# Side-chain preferences of a nanobody against seryl-tRNA synthetase

A helical surface that mixes carboxylates with nonpolar side chains poses a chemical problem: a binder must cover the hydrophobic groups without stranding charges away from water. The site considered here, on seryl-tRNA synthetase from Streptosporangiaceae, is such a surface, and the binder is a nanobody. All structures and binding effects are computed rather than measured.

Target sequence, possibly a single domain: MSTDDELRQVEEDLARLRAQNKEVREQIGDIGATDPIEIGAMIAMADEQEQLINELERRRDELRRRLTQS

Starting nanobody: QWQLVESGGGLVQAGGSLRLSCTASGFTVSTASMGWYRQTAGNEREWVAAIIYIGILAYADSVKGRFTISRDNAKNTVYLQMNSLKPEDTAVYYCAAKTYSRGPYFTIKKYWGQGTPVTVSS

Predicted complex (target, then binder):
């Protein structure tokens, strides 16, 4: 996979993952307090998505730097 | 491949104690939100006790002070210690786990045990 292809893939993944994370965080805010196990799973998922977003942002920045240096 | 196996249910007199166990395979209990639900005939399952993925404990009002949930990560097992049992605690008790799968789209995964009956006689 070329650097250009990888950057495109990372940017697509970021867009998708940010949209999913926003939706999950909104759902957590809308759920009543009737099922703590469900809320706990949603929070865990949202936190993992955020960690992955941060990793992909670092990778995107690295790939962009490589492209501007070549 | 995810499995939850409950044990420890049975018949007990009011005021007595039971300890339920739920052993997980295919996932690690410390990374899931887990807990216990119970169901009486003709009713929906109701939440009883939970241990949330970061170690937070929660209890339904009807069991606070009598039930204690705990986790043994070495045995990959969650326990429900039930003390001061009452006839109204009679139910089938289900262990449950909710977690998520990582992929192009993250999704919540829900797993249930088969249930372990508890009867509290007066």
């Amino acid at each position: 996979m070329s650097t250009d292809d990888e950057l495109r893939q990372v940017e697509e993944d970021l867009a998708r993952l940010r949209a999913q994370n926003k939706e999950v965080r909104e759902q957590i805010g809308d759920i009543g307090a009737t099922d703590p196990i469900e809320i706990g799973a949603m929070i865990a998922m949202a936190d993992e998505q955020e960690q992955l977003i941060n990793e992909l942002e670092r990778r995107r920045d690295e790939l962009r730097r490589r492209l501007t240096q070549s | 491949q995810w499995q939850l196996v409950e044990s420890g249910g049975g018949l007990v007199q009011a005021g007595g104690s039971l300890r339920l166990s739920c052993t997980a395979s295919g996932f690690t209990v410390s990374t899931a939100s887990m807990g216990w639900y119970r169901q009486t005939a003709g009713n929906e399952r109701e939440w009883v006790a939970a241990i949330i993925y970061i170690g937070i404990l929660a209890y339904a009002d009807s069991v606070k002070g009598r039930f204690t949930i705990s986790r043994d990560n070495a045995k990959n097992t969650v326990y429900l210690q039930m003390n001061s049992l009452k006839p109204e605690d009679t139910a089938v008790y289900y262990c449950a786990a909710k977690t998520y799968s990582r992929g192009p789209y993250f999704t919540i995964k829900k797993y249930w045990g088969q249930g372990t009956p508890v009867t509290v006689s007066s």

Numbering is sequential along each chain and follows no antibody scheme. Initially, the nanobody's framework meets target Asp35, Pro36 and Ile37, while CDR1 and CDR2 lie around target Gly40. CDR3 spans target Asp35 to Leu52 and also reaches Arg16, Leu17 and Gln20. Each design is made from, and compared with, the template, meaning the best design so far.

## Y53V

Predicted affinity for the target after Y53V is about unchanged. In CDR2, Tyr53 lies against target Ile43 and Ala44 and hydrogen-bonds to Asp47, whereas the shorter valine makes no lasting contact. Binder Tyr100 gains a hydrogen bond to target Glu48, which may offset the loss. The starting nanobody remains the template.

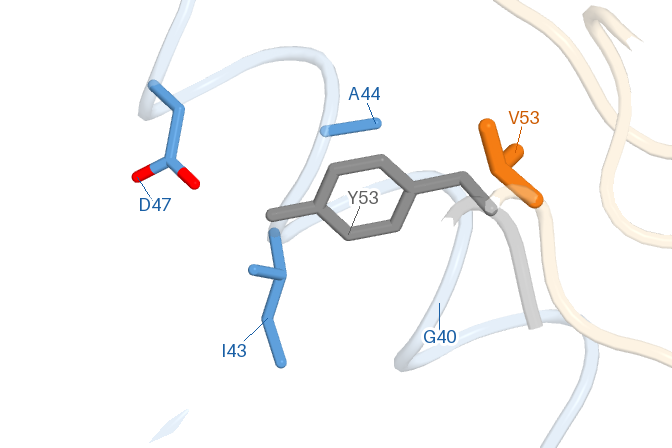
Y53V, with the old side chain in gray, the new one in orange, and target Gly40, Ile43, Ala44 and Asp47 in blue. These views use one predicted model apiece and draw its polar contacts as dashes; only those that persist from model to model count as bonds in the text.

## F106W

If F106W is applied to the binder, binding is expected to go up. Both CDR3 rings contact target Leu17, Met45, Glu48 and Gln49, and the backbone hydrogen bond to Gln20 persists. The broader indole may cover this patch more fully, although contact with target Leu52 lapses. Binder Tyr100 gains a hydrogen bond to target Glu48, while binder Ala50 and Ala58 lose their contacts. The mutation is carried forward.

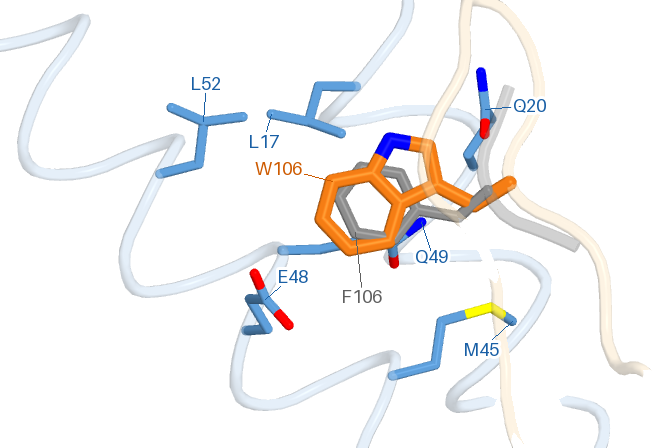
F106W among target Leu17, Gln20, Met45, Glu48, Gln49 and Leu52.

## K110R

After K110R, the binder is predicted to bind much more tightly. Lys110 in CDR3 has no stable partner, but arginine forms a salt bridge with target Glu38, and binder Ala50 and Ala58 regain target Ile37 and Pro36, respectively. The reach of the guanidinium group may help in this template, though the gain could also reflect how the whole nanobody sits. This design becomes the template.

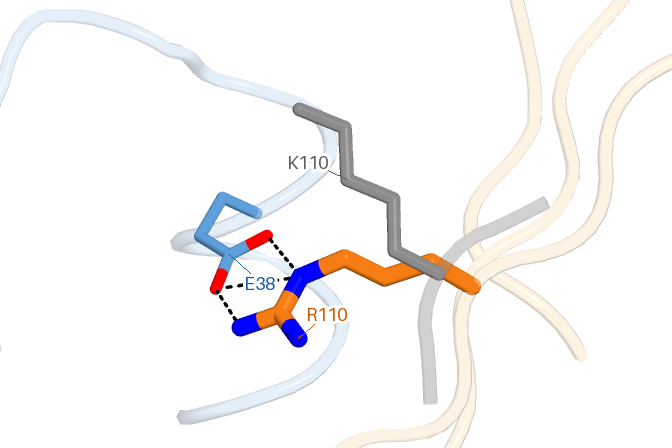
K110R beside target Glu38.

## G35L/R102K

The computed effect of G35L/R102K on binding is strongly unfavorable. In the template, Gly35 in CDR1 only grazes target Ile37, and Arg102 in CDR3 forms a salt bridge with target Glu48. The variant cannot be placed reliably on the target. Leucine may crowd a space that suits glycine, or lysine may pair less well with the carboxylate, but the two effects cannot be separated. Neither mutation is kept.

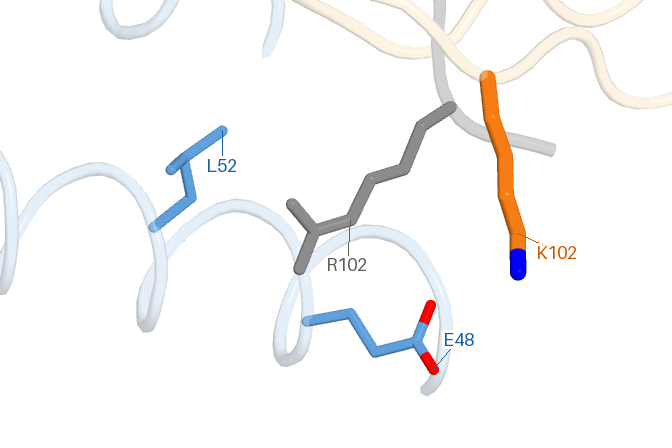
R102K beside target Glu48 and Leu52.

## Y100L

Of the template and the Y100L variant, the better predicted binder is the template, which is retained. Tyr100 in CDR3 covers target Ala44, Met45 and Glu48 and hydrogen-bonds to the last. Leucine still touches Met45 and Glu48 but gives up Ala44 and the hydrogen bond, suggesting that a ring with a polar tip suits this mixed surface. Binder Arg102 and Pro104 gain some packing, while Ser33 loses contact with target Gly40.

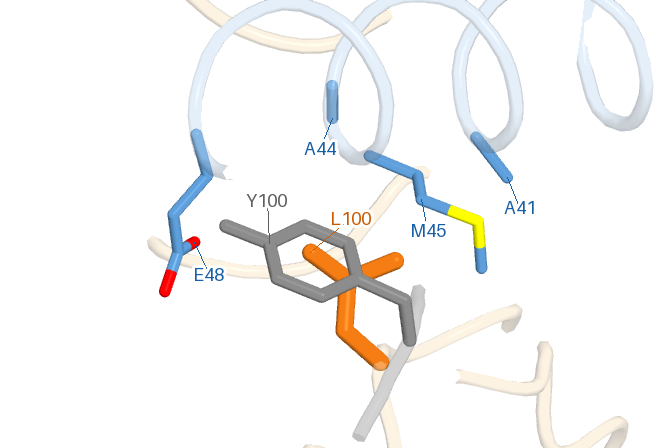
Y100L with target Ala41, Ala44, Met45 and Glu48.

## K98I/W106N

Computationally, the binder carrying K98I/W106N binds far less favorably than the template, and its position on the target is uncertain. In CDR3, isoleucine cannot reproduce the salt bridges from Lys98 to target Asp35 and Glu38. Asparagine likewise offers little of the nonpolar surface that Trp106 presents to target Leu17, Met45 and Leu52. Either loss could account for the result, and the template stands.

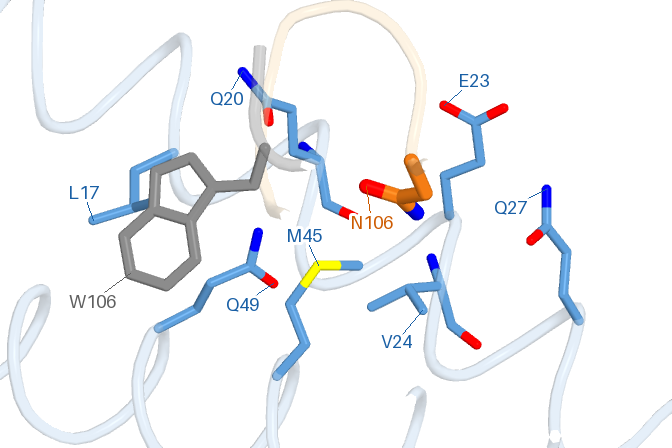
W106N laid onto the template's pose, with target Leu17, Gln20, Glu23, Val24, Gln27, Met45 and Gln49.

## R110M

Predicted affinity after R110M is greatly reduced. Uncharged methionine loses the salt bridge to target Glu38 and finds no other steady contact, while binder Lys98 loses its bridge to target Asp35. The penalty may therefore reflect a wider disturbance at this acidic patch, beyond the loss of one charge. Arg110 stays.

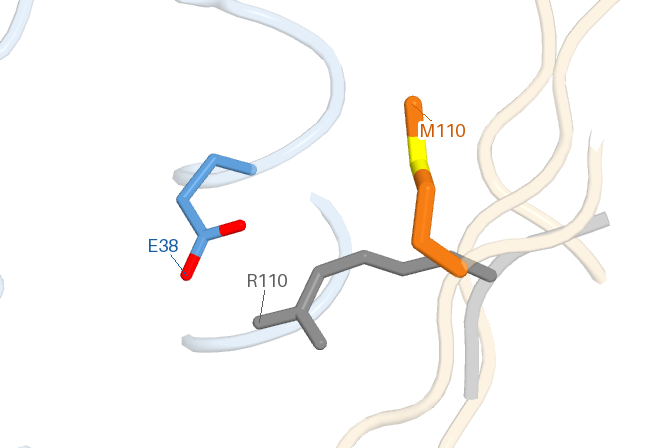
R110M beside target Glu38.

## W106V

If W106V is applied, binding is expected to fall sharply. No dependable model of the complex emerges, so the new contacts are unknown. Valine is hydrophobic but short and branched, and probably cannot span target Leu17, Met45 and Leu52 as an aromatic ring can. The template keeps Trp106.

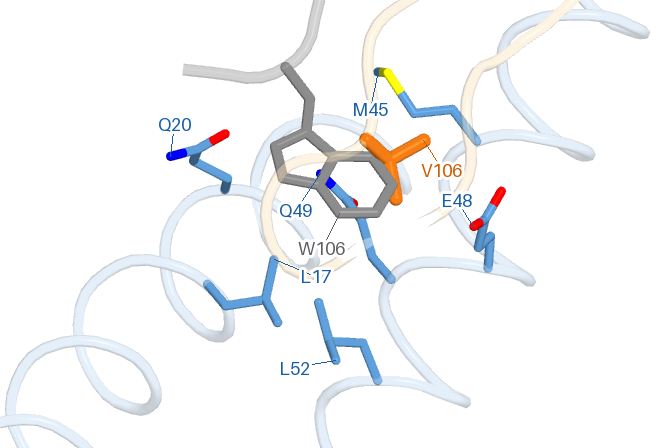
W106V laid onto the template's pose, with target Leu17, Gln20, Met45, Glu48, Gln49 and Leu52.

## Y105E

After Y105E, the binder is predicted to bind much as before. In this template, Tyr105 in CDR3 only brushes target Gln20, and glutamate does the same. A side chain at the rim can presumably stay hydrated, which would explain why exchanging a ring for a charge matters so little. The mutation is not adopted.

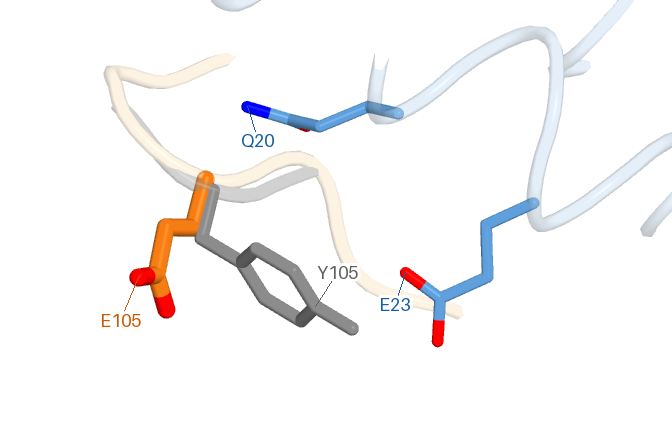
Y105E near target Gln20 and Glu23.

## S33N/P104L

The modelled effect of S33N/P104L on binding is favorable. In CDR1, Asn33 keeps serine's contact with target Gly40 but not with Ile37. In CDR3, Leu104 retains proline's backbone hydrogen bond to target Gln20, adds one to Arg16, and rests against that arginine. Elsewhere, binder Arg102 gains packing against target Glu48, while binder Tyr53 loses target Ile43 and Asp47. Replacing the rigid proline may let the loop settle against the helix, but neither mutation is tested alone. Both enter the template.

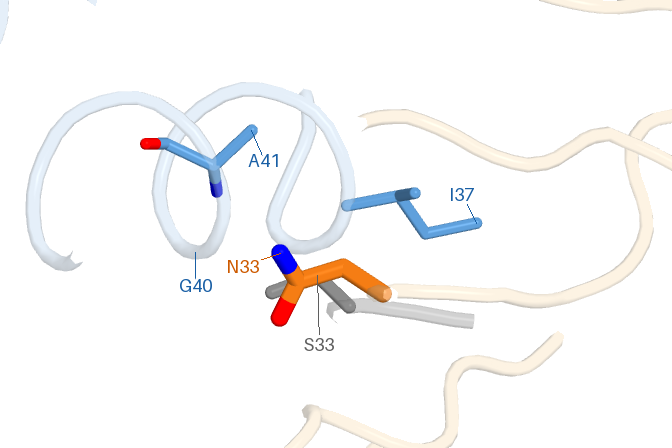
S33N with target Ile37, Gly40 and Ala41.

## L104Q/W106L

Between the template and the L104Q/W106L variant, the better predicted binder is the template by a wide margin. The variant has no trustworthy bound arrangement. Glutamine puts a polar group where Leu104 meets target Arg16, and leucine replaces the broad ring that lies over target Leu17 and Met45. A need for that ring would agree with W106V, although the glutamine may also contribute. Both mutations are set aside.

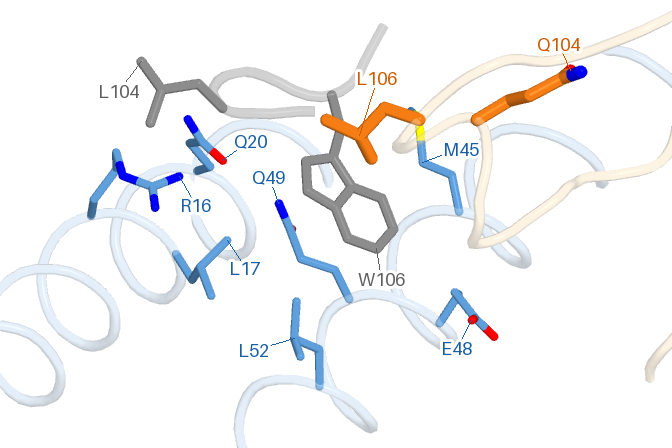
L104Q/W106L with target Arg16, Leu17, Gln20, Met45, Glu48, Gln49 and Leu52.

## Y53I/R110S

Computationally, the binder carrying Y53I/R110S binds comparably to the template. Ile53 loses tyrosine's contact with target Ala44, and Ser110 scarcely reaches target Glu38, leaving no salt bridge. Binder Asn33 and Trp47 gain contact with target Ile37, while Trp47 loses a hydrogen bond to the backbone of target Thr34. The added packing may compensate, but the contacts do not fully explain the contrast with R110M. The arginine's bridge appears dispensable in at least this combination. The template is unchanged.

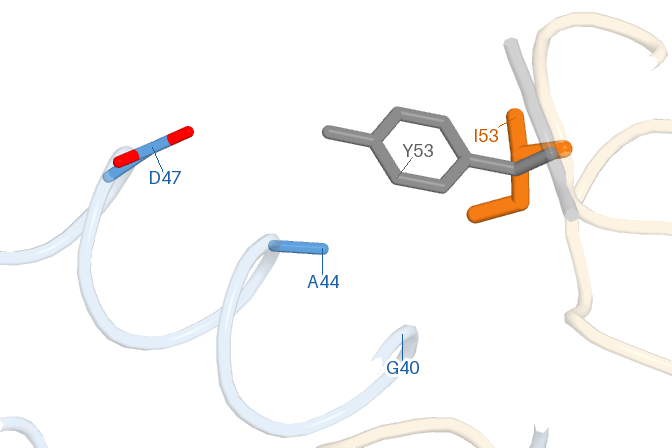
Y53I with target Gly40, Ala44 and Asp47.

## I108W

Predicted affinity after I108W is much lower. In CDR3, tryptophan touches the same target residues as isoleucine: Ala41, Met42 and Met45. Binder Asn33 gains contacts, but binder Trp47 loses its hydrogen bond to target Thr34, Ala50 its contact with target Ile37, and Lys98 its salt bridge to target Asp35. The extra bulk may shift the nanobody on the helix. Ile108 is retained.

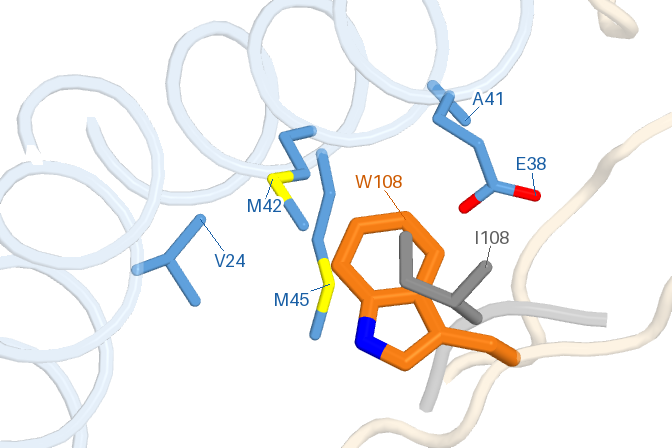
I108W among target Val24, Glu38, Ala41, Met42 and Met45.

## Y53F

With Y53F applied, binding is expected to drop steeply, and the complex cannot be modelled with confidence. The mutation removes only a hydroxyl, and Tyr53 in this template simply rests on target Ala44. The contacts do not explain the result, particularly as the designs with valine or isoleucine here also lack the hydroxyl. Tyr53 stays.

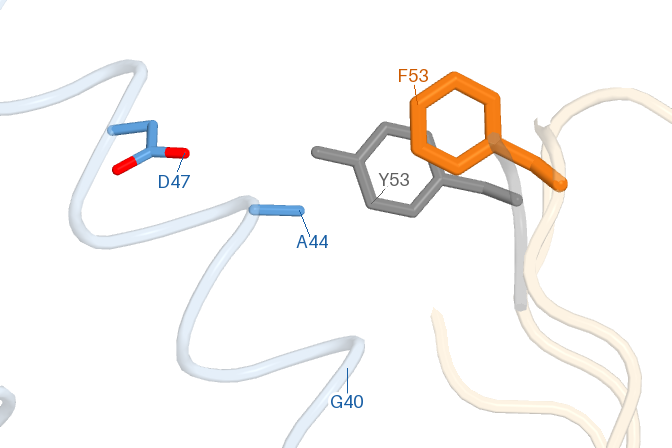
Y53F laid onto the template's pose, with target Gly40, Ala44 and Asp47.

## N33L

After N33L, the binder is predicted to bind far more loosely, with no well-defined placement. Asn33 lies against target Gly40, where the lack of a side chain exposes the helix backbone. Serine and asparagine are compact and polar, and may suit this close approach better than the bulkier, nonpolar leucine. The template keeps Asn33.

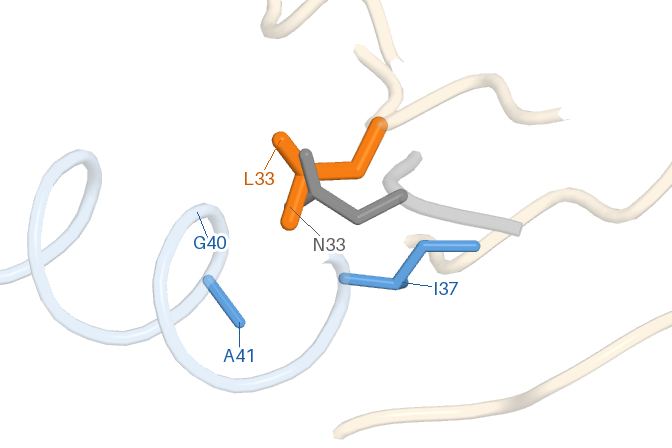
N33L with target Ile37, Gly40 and Ala41.

## T107L

The computed effect of T107L on binding is strongly unfavorable. Thr107 in CDR3 makes only glancing contact with target Met45, and leucine makes none consistently. As with I108W, the links from binder Trp47, Ala50 and Lys98 to target Thr34, Ile37 and Asp35, respectively, are lost. Others appear, including a hydrogen bond from binder Tyr53 to target Asp47. Threonine may help shape the loop between Trp106 and Ile108, and it is retained.

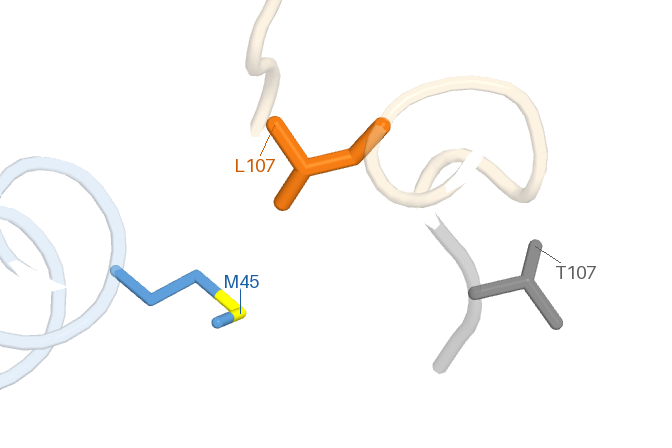
T107L near target Met45, with the template laid onto the variant's pose.

## S33N/P104L/F106W/K110R

The best design overall carries S33N/P104L/F106W/K110R. It is predicted to bind far better than the starting nanobody, and its interface is modelled with confidence.

Final nanobody: QWQLVESGGGLVQAGGSLRLSCTASGFTVSTANMGWYRQTAGNEREWVAAIIYIGILAYADSVKGRFTISRDNAKNTVYLQMNSLKPEDTAVYYCAAKTYSRGLYWTIKRYWGQGTPVTVSS

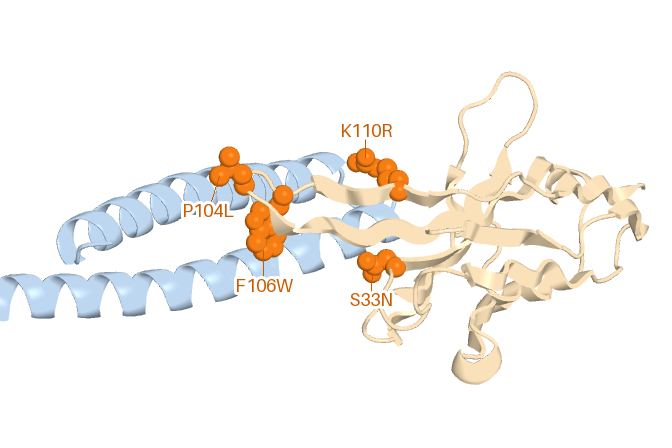
The whole final complex, with the target in pale blue, the binder in pale orange and the side chains that differ from the start as orange spheres.

## What the target asks of a binder

The predictions favor an interface carried largely by CDR3, with binder Tyr100, Trp106 and Ile108 gathered around target Met45. Position 106 does best with a large aromatic ring, position 100 with a ring that can also hydrogen-bond to target Glu48, and position 108 with a moderate aliphatic side chain.

Positive charges flank this core: binder Lys98 pairs with target Asp35 and Glu38, and binder Arg102 with target Glu48, although neither is mutated alone. At binder position 110, arginine is favored over lysine and methionine, yet serine is tolerated alongside Y53I. Binder Asn33 and Leu104 are favored as a pair, and framework Tyr37 and Trp47 hold the target loop at Thr34 and Asp35.

The predictions argue against shrinking binder residue 106, enlarging 108 to tryptophan, or placing leucine at 33, 100 or 107. Loss of the bridge between binder Lys98 and target Asp35 recurs in designs with much weaker predicted binding. Binder position 105 accepts glutamate, but position 53 responds unevenly, tolerating valine in one template and not phenylalanine in another, so sparse contact alone does not mark a residue as safe to change.